Designing a nanobody against a DUF5666 protein from Hyalangium minutum

The nanobody covers a patch of beta strands and a neighbouring loop, where aromatic side chains lie among charged ones, on a DUF5666 domain-containing protein from Hyalangium minutum. Every structure and every change in binding here comes from prediction, not measurement.

Target sequence: MGPGSVVRQSAPNTEVFQGTLRALEGDRMRMVDANGYVYEFGVGQQTRIMGPEGESVSPQSLREGMPVRIVTQPGGTENEVVTLQAFNPVSASSQ

Starting nanobody: DVQLVESGGGLVHPGGSLRLSCAASGRTFSIHAMGWFRQAPGKDREFVAAIRWRGSIKYYADSVQGRFTISRDNDKNSVYLQMNSLKPEDTAVYYCAAKVPANNRLPESEYNYWGRGTQVTVSS

Structure prediction before any mutation:
Amino acid sequence: MGPGSVVRQSAPNTEVFQGTLRALEGDRMRMVDANGYVYEFGVGQQTRIMGPEGESVSPQSLREGMPVRIVTQPGGTENEVVTLQAFNPVSASSQ
Amino acid sequence: DVQLVESGGGLVHPGGSLRLSCAASGRTFSIHAMGWFRQAPGKDREFVAAIRWRGSIKYYADSVQGRFTISRDNDKNSVYLQMNSLKPEDTAVYYCAAKVPANNRLPESEYNYWGRGTQVTVSS
């Protein structure tokens, strides 16, 4: 193995969560799933925050009530979220 | 082959606090999540809170979010439920539960190991 050889990675070992955004404050986020459970995740500087088309968006563009899809990495730390994708709300109150 | 023992229940006034503990033994390396359910007289058992056995993802029922905090101590194979701002509606038998899945696909998989429960009574 020479310089530049690829180290094998655990590519498919992620978990996916879906719900509605309740809060994103500093290094924490909360989400409510379809059963009404509130999830609390750690988020960090490396967390990729995306809009409906997968485009990078600022955290300030996210609002409570947006549908979200959360991808986490296994064996993580307090900042386990790899990606947070937010979608347009299903309700007519998006203005 | 996982055994769960709860402790810390009791009688407390409204607005008070109580800390429940649950110690796990047996095949604890197979646990994917641990948590708490409760059952009041005449009601169905309901989910309260849970924590992943690895990482720090926590789950709460909406009715307790902000008042209850779940935590884990790896050295003691234990989980704890800190209950603050207690209300009479929190009166129930609290059960520790563990998720030890045969099929590790979803976080909503069945909790299949249960403790005997500990009574919490919130009364003036």

Numbering runs sequentially along each chain, and residues belong to the binder unless marked as the target's. In the starting model, Lys58 and Tyr60 form backbone-to-backbone hydrogen bonds with target Glu40 and Val38. Arg52 and Asp62 form salt bridges with target Glu15 and Arg22, while Phe47 rests against target Tyr37. Each candidate is made from the best design so far and compared with it.

Q: Ile57 in CDR2 nestles against target Phe17, Phe41, Thr72 and Glu80. Evaluate I57M: is the predicted binder better, worse or equivalent?

A: Worse, so Ile57 stays. The candidate has no reliable placement on the target. Branched isoleucine may fit this partly aromatic surface better than the longer, more flexible methionine.

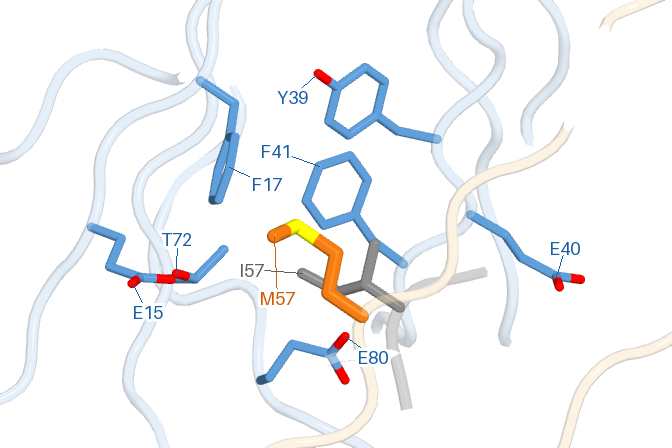
I57M, with the old side chain gray, the new one orange, and target residues including Phe17, Phe41 and Thr72 blue. Dashes in these pictures mark polar contacts in a single prediction; the discussion ignores those that don't recur across predictions.

Q: Ser56 has a backbone hydrogen bond with target Glu80. If S56I is made, would you expect a stronger or weaker binder?

A: Stronger, by prediction, and S56I is carried forward. Ile56 only grazes target Thr77 and Asn79, but the pose shifts. Ile57 trades packing against target Glu80 for target Tyr39 and Asn79, and Gln65 gains a hydrogen bond to target Arg30. The benefit may come from this wider resettling.

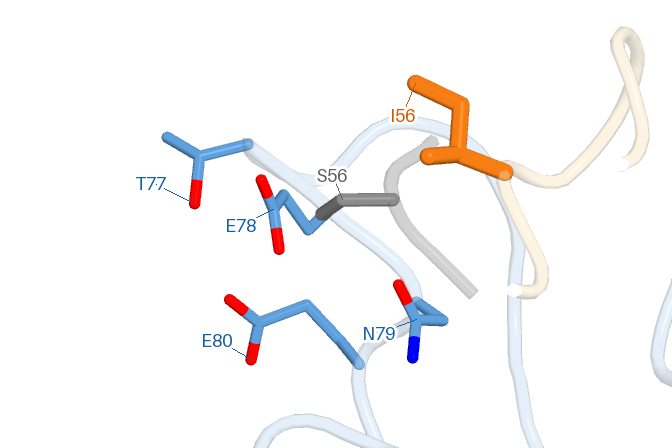
S56I beside target Thr77, Glu78, Asn79 and Glu80.

Q: Pro107 in CDR3 lies against target Tyr37. Is predicted binding lost with P107K?

A: Yes, it declines sharply, and Pro107 stays. No dependable pose emerges. A long, charged side chain may be hard to accommodate where compact proline meets the aromatic ring.

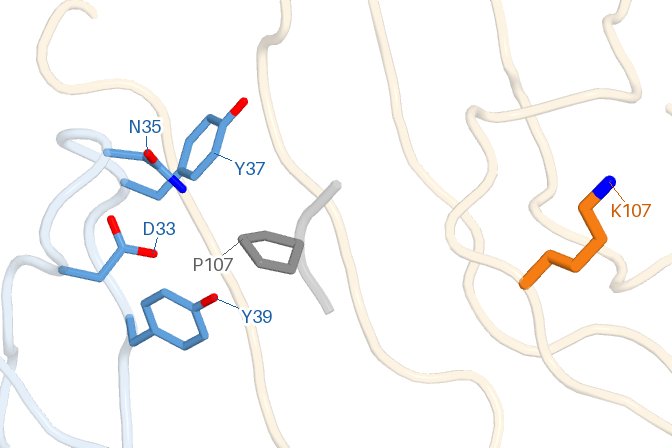
P107K overlaid on the earlier pose, near target Asp33, Asn35, Tyr37 and Tyr39.

Q: Arg54 just brushes target Asn13, and Pro101 has no lasting target contact. Should I expect R54K with P101A to leave binding intact, or change it?

A: Expect a change for the better; both are kept. Neither new residue holds a contact, but the pose moves, bringing Leu106 against target Tyr37 while Ile57 leaves target Tyr39. An indirect effect on loop shape is plausible, though neither substitution can be credited alone.

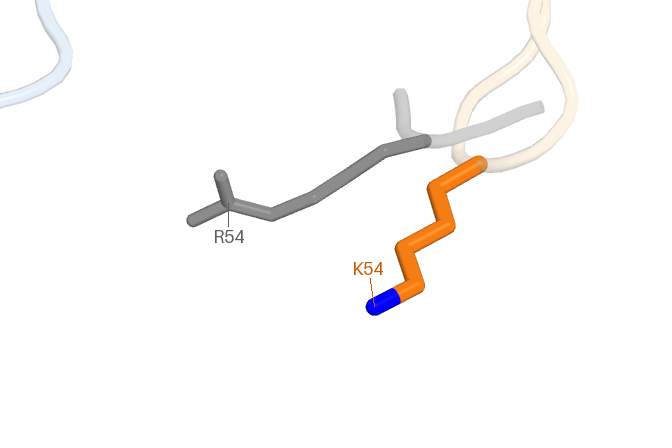
R54K, with the old binder overlaid on the new pose and no target residue close enough to draw.

Q: Gly55 lightly touches target Thr77 and Asn79. Is there any predicted binding benefit from G55L?

A: No benefit, no harm, so Gly55 stays. Leu55 settles against target Pro74 and Glu80, while Ile56 loses packing against target Glu78. The gain and loss may cancel.

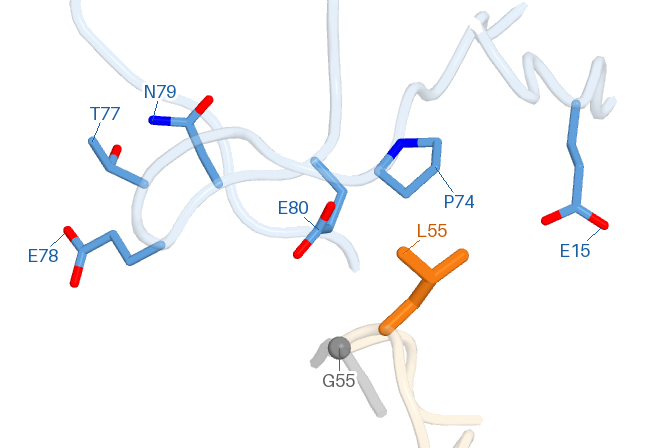
G55L near target Pro74, Thr77, Asn79 and Glu80.

Q: Asn104 in CDR3 rests on target Phe17. Evaluate N104Y: better, worse or equivalent in predicted binding?

A: Worse, and Asn104 stays. Tyr104 still meets target Phe17, so the contacts do not explain the decline. The larger ring may simply fit less comfortably, even beside an aromatic partner.

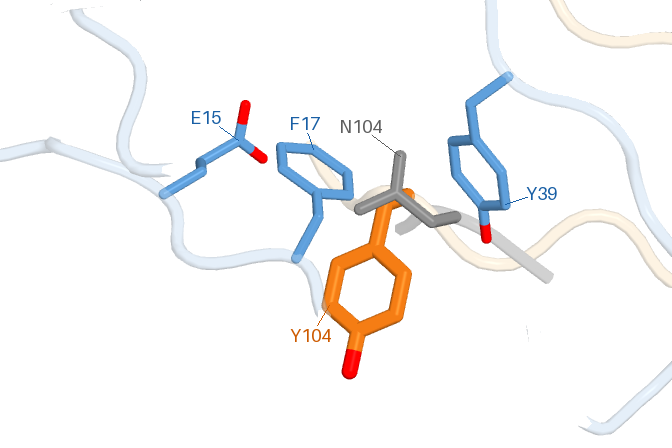
N104Y beside target Glu15, Phe17 and Tyr39.

Q: Arg52 in CDR2 forms a salt bridge with target Glu15. With R52Q, would you call the modelled binder stronger or weaker?

A: Much weaker, with no trustworthy pose, so Arg52 stays. Glutamine can form hydrogen bonds but is shorter and uncharged, and probably cannot replace arginine's guanidinium group against the carboxylate.

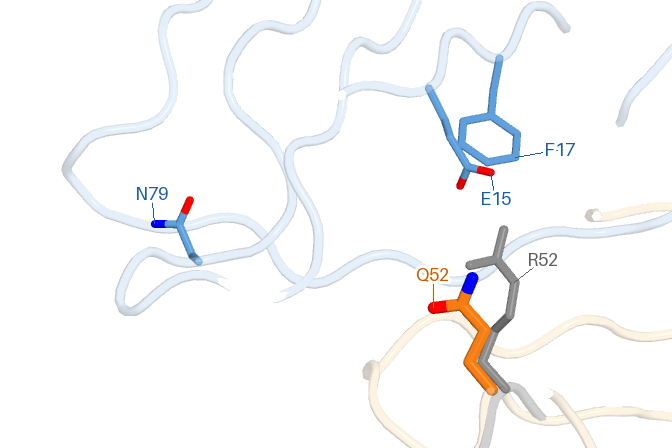
R52Q near target Glu15, Phe17 and Asn79.

Q: Gly55 skims target Thr77 and Asn79, Lys58 pairs backbones with and leans on target Glu40, and Tyr59 lies against target Tyr39. Is predicted binding lost with G55Q, K58L and Y59D?

A: Yes, it falls steeply, and none is kept. The complex cannot be modelled with confidence. Putting aspartate's charge against an aromatic ring is a plausible cause, but the three effects cannot be separated.

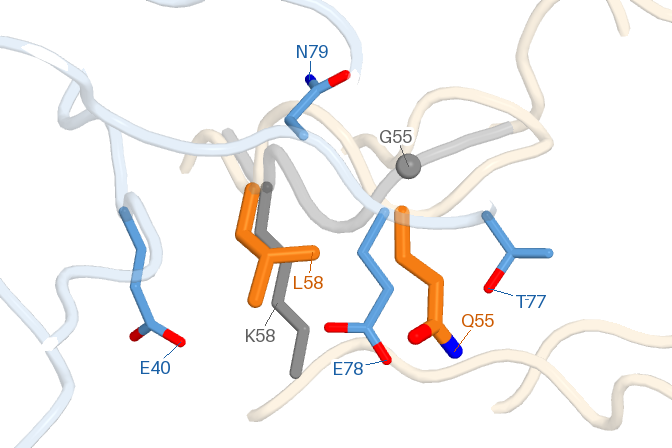
K58L and G55Q overlaid on the earlier pose, near target Glu40, Thr77 and Asn79.

Q: Arg52 pairs with target Glu15, Lys54 has no steady partner, and Asn104 touches target Phe17. Should I expect R52K, K54L and N104S to leave binding intact, or change it?

A: Expect a large change for the worse, with no reliable pose; all are dropped. Lysine keeps the charge at position 52, so arginine's reach and shape may matter too, although the other substitutions could be responsible.

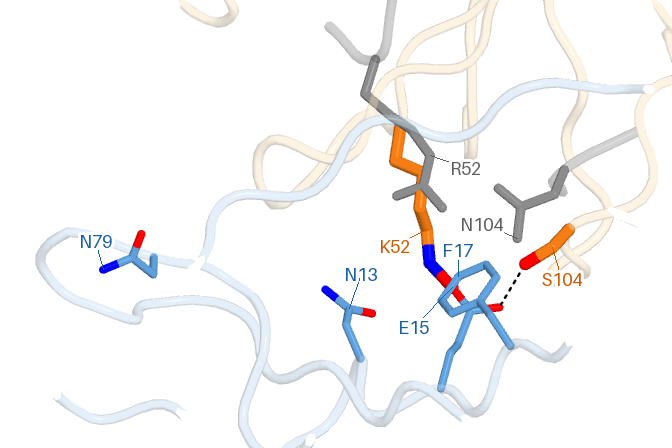
N104S and R52K near target Asn13, Glu15 and Phe17.

Q: Thr28 in CDR1 makes no lasting contact with the target. Any binding benefit from T28I?

A: Yes, a predicted benefit, and T28I joins the best design so far. Ile28 has no steady target partner either, so its contacts leave the gain unexplained.

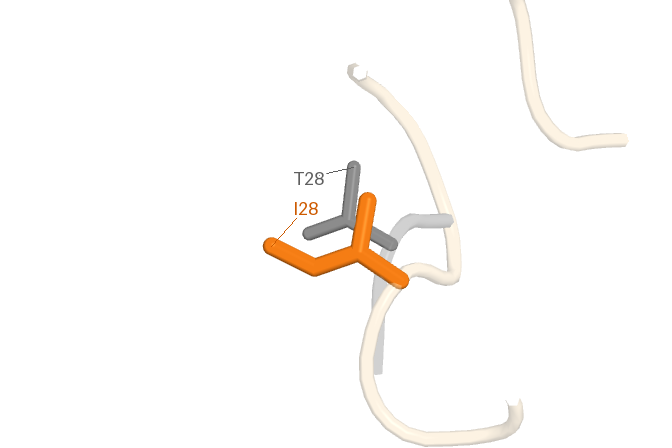
T28I, with no target residue near enough to show.

Q: Asn104 now hydrogen-bonds to target Glu15 as well as resting on target Phe17. Evaluate N104G: is the predicted binder better, worse or equivalent?

A: Far worse, so Asn104 remains. Gly104 loses both contacts and only grazes target Tyr39. Removing the side chain probably leaves a gap and may loosen CDR3. Since tyrosine also fares worse, the site seems to prefer an intermediate size.

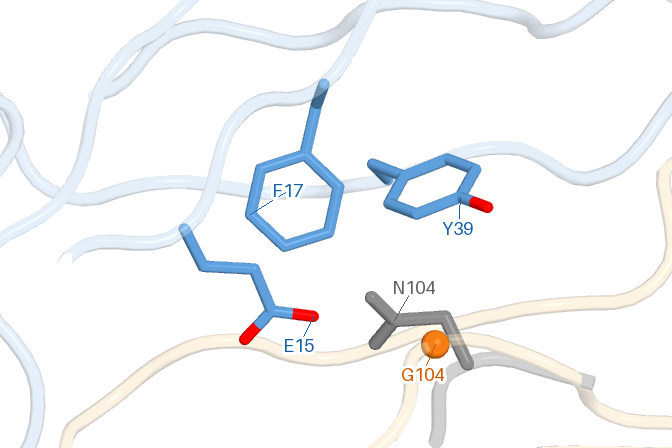
N104G beside target Glu15, Phe17 and Tyr39.

Q: Lys54 has no steady partner, Ile56 sits against target Glu78, and Asn104 contacts target Glu15 and Phe17. Would K54R, I56R and N104D give a stronger or weaker binder?

A: Weaker, by prediction, and the set is discarded. Arg54 stays free, Arg56 lies against target Glu78 and Asn79, and Asp104 puts a negative charge near target Glu15. Repulsion in place of a hydrogen bond is a likely contributor, though it is not isolated here.

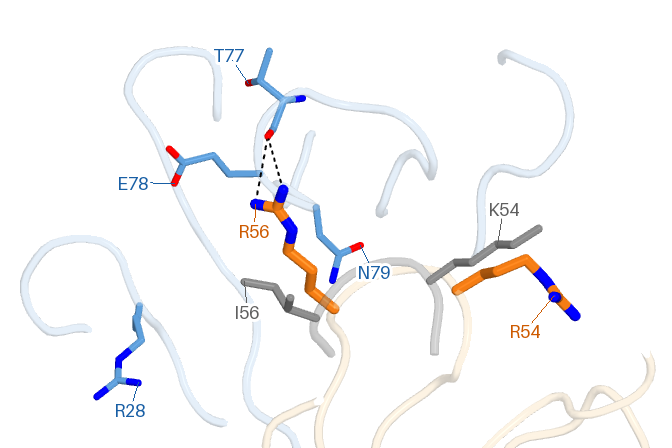
I56R and K54R with target Arg28, Thr77, Glu78 and Asn79.

Q: Lys58 meets target Glu40 through backbone pairing and packing, and Tyr59 rests on target Tyr39. Is predicted binding lost with K58N and Y59I?

A: No, it is roughly preserved, but without a gain neither is adopted. Asn58 retains the backbone bond and adds another hydrogen bond to target Glu40, while Ile59 still meets target Tyr39. Backbone pairing can survive a side-chain swap, and nonpolar bulk appears able to stand in for the ring.

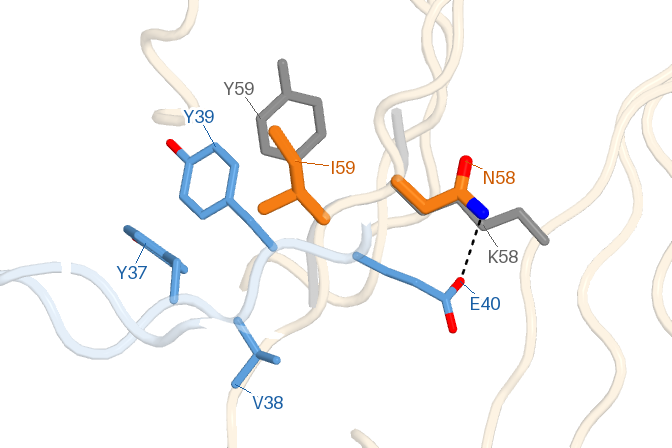
K58N and Y59I along target Tyr37, Val38, Tyr39 and Glu40.

Q: Val100, Ala102 and Tyr111 in CDR3 have no persistent target contacts. Should I expect V100L, A102K and Y111W to leave binding intact, or change it?

A: Expect a change for the better; all three are carried forward. None gains a steady contact, and Asn104 loses its hydrogen bond to target Glu15, so that bond seems dispensable. The contacts do not account for the gain, which may reflect a change in CDR3's shape.

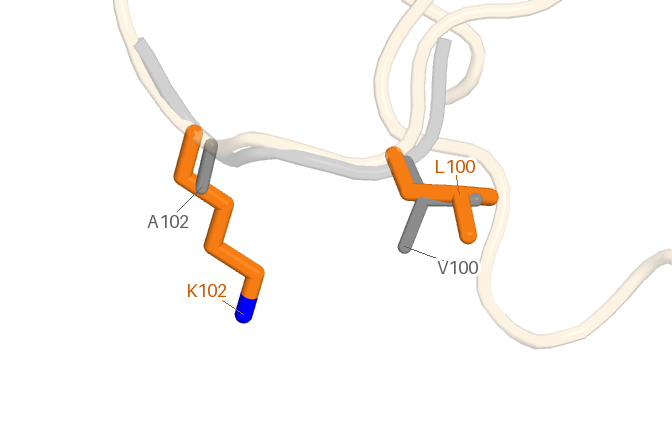
V100L and A102K, with no target residue within drawing range.

Q: Pro107 now only brushes target Tyr37, while Met34 and Glu110 hold no target contacts. Any predicted binding benefit from M34A, P107G and E110D?

A: No benefit and no clear harm, so the best design so far stands. None of the new residues steadily touches the target. Tolerance of glycine suggests that the earlier trouble at position 107 comes more from adding lysine than from losing proline.

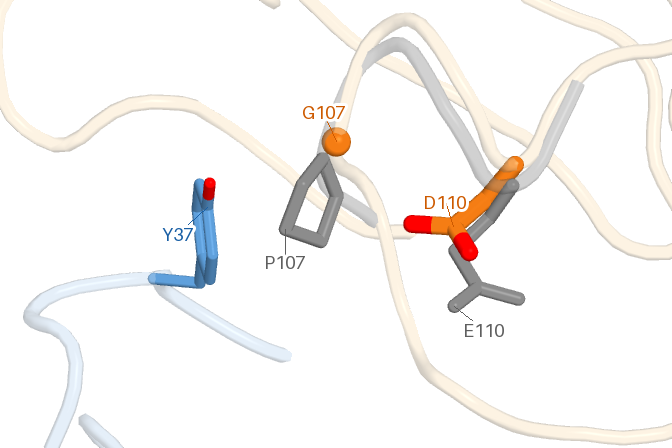
P107G and E110D with target Tyr37.

Q: Arg52 still makes its salt bridge with target Glu15. Evaluate R52Y: better, worse or equivalent as a modelled binder?

A: Far worse, with no convincing placement, and Arg52 is retained. Tyrosine offers bulk and a hydroxyl but no positive charge. Together with the glutamine result, this points to the salt bridge as an anchor.

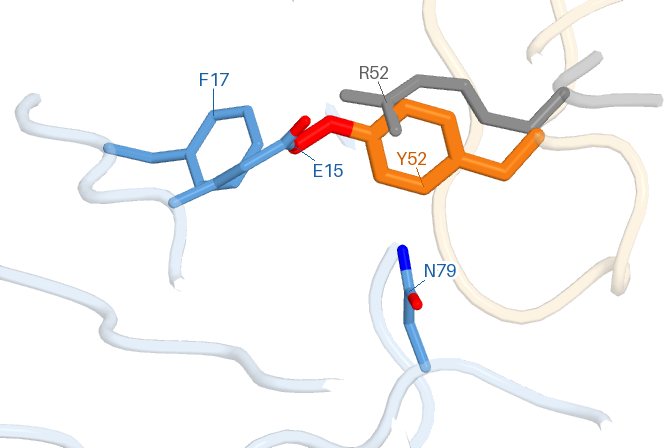
R52Y near target Glu15, Phe17 and Asn79.

Q: Arg105 in CDR3 has no regular target partner. If R105K is made, would you expect a stronger or weaker binder?

A: Neither; predicted binding is comparable, and Arg105 stays. Lys105 also lacks a partner, which probably makes this conservative swap easy to tolerate. Elsewhere Lys58 gains a salt bridge with target Glu40, without evident benefit.

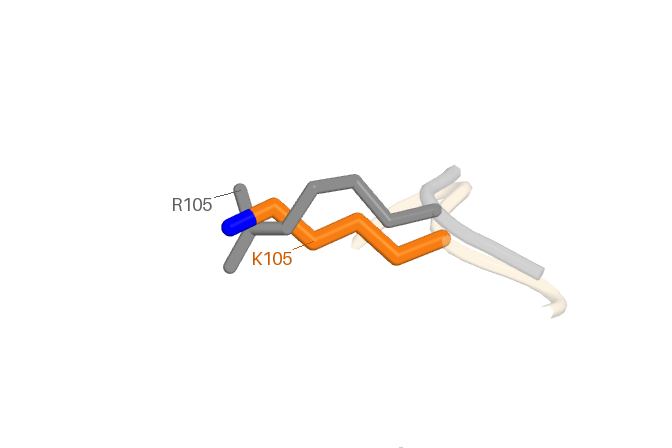
R105K, with no target residue close enough to appear.

Q: Ile56 now fits against target Gly42, Thr77, Glu78 and Glu80, and Tyr59 against target Tyr39. Is predicted binding lost with I56G and Y59E?

A: Yes, it declines greatly, no credible pose is found, and both are rejected. Glycine removes the side chain that meets the target loop, and glutamate brings charge to an aromatic contact. Either or both could be responsible.

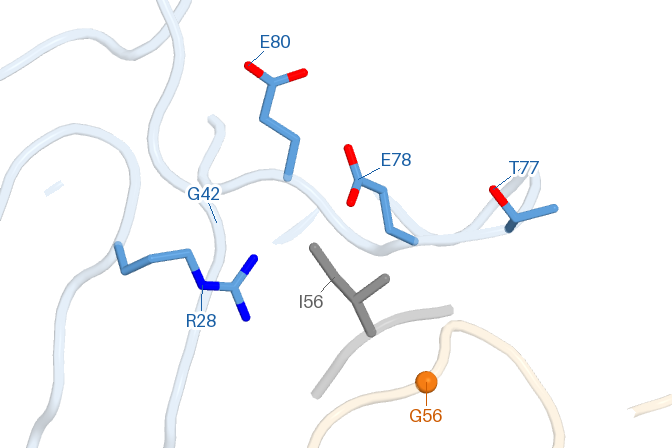
I56G among target Gly42, Thr77, Glu78 and Glu80.

Q: Phe29 and Met34 in CDR1 lack steady target contacts, and Pro107 grazes target Tyr37. Should I expect F29S, M34A and P107G to leave binding intact, or change it?

A: Expect it to stay about intact; none is adopted. Ser29 and Ala34 remain unengaged, Gly107 still grazes target Tyr37, and Ile56 loses contact with target Gly42. These changes are probably peripheral to the interface, though Phe29 and Met34 typically help support a nanobody's fold.

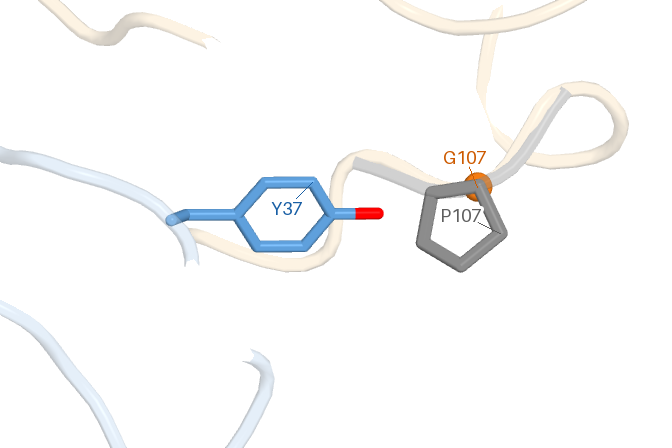
P107G beside target Tyr37.

The best design overall carries T28I, R54K, S56I, V100L, P101A, A102K and Y111W. Its predicted binding is far better than that of the starting nanobody, and its interface is modelled with confidence.

Final nanobody: DVQLVESGGGLVHPGGSLRLSCAASGRIFSIHAMGWFRQAPGKDREFVAAIRWKGIIKYYADSVQGRFTISRDNDKNSVYLQMNSLKPEDTAVYYCAAKLAKNNRLPESEWNYWGRGTQVTVSS

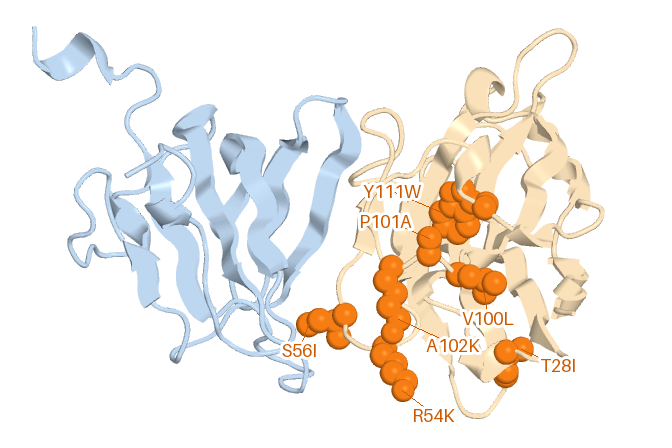
The whole final complex, with the target pale blue, the binder pale orange, and side chains that differ from the start as orange spheres.

The predictions favor a binder that lays CDR2 and the adjoining framework along the target's strand, with positions 58 and 60 pairing backbones with target Glu40 and Val38. They favor arginine at 52 opposite target Glu15, isoleucine at 57 against target Phe17 and Phe41, and isoleucine at 56 against the target loop around Thr77 to Glu80. Position 58 accepts lysine or asparagine and position 59 tyrosine or isoleucine, at least when swapped together. In CDR3, the preference is for a medium-sized, neutral asparagine at 104 beside target Phe17.

Phe47 and Leu106 against target Tyr37, Asp62 paired with target Arg22, and Gln65 bonded to target Arg30 complete the modelled interface, though no candidate tests them. Substitutions outside the contacts can also improve predicted binding, for reasons that remain unclear.

The predictions disfavor replacing Arg52, and they disfavor methionine at 57, glycine or tyrosine at 104, and lysine at 107. Acidic residues at 59 or 104 and glycine at 56 also look best avoided, although that evidence comes only from combined substitutions.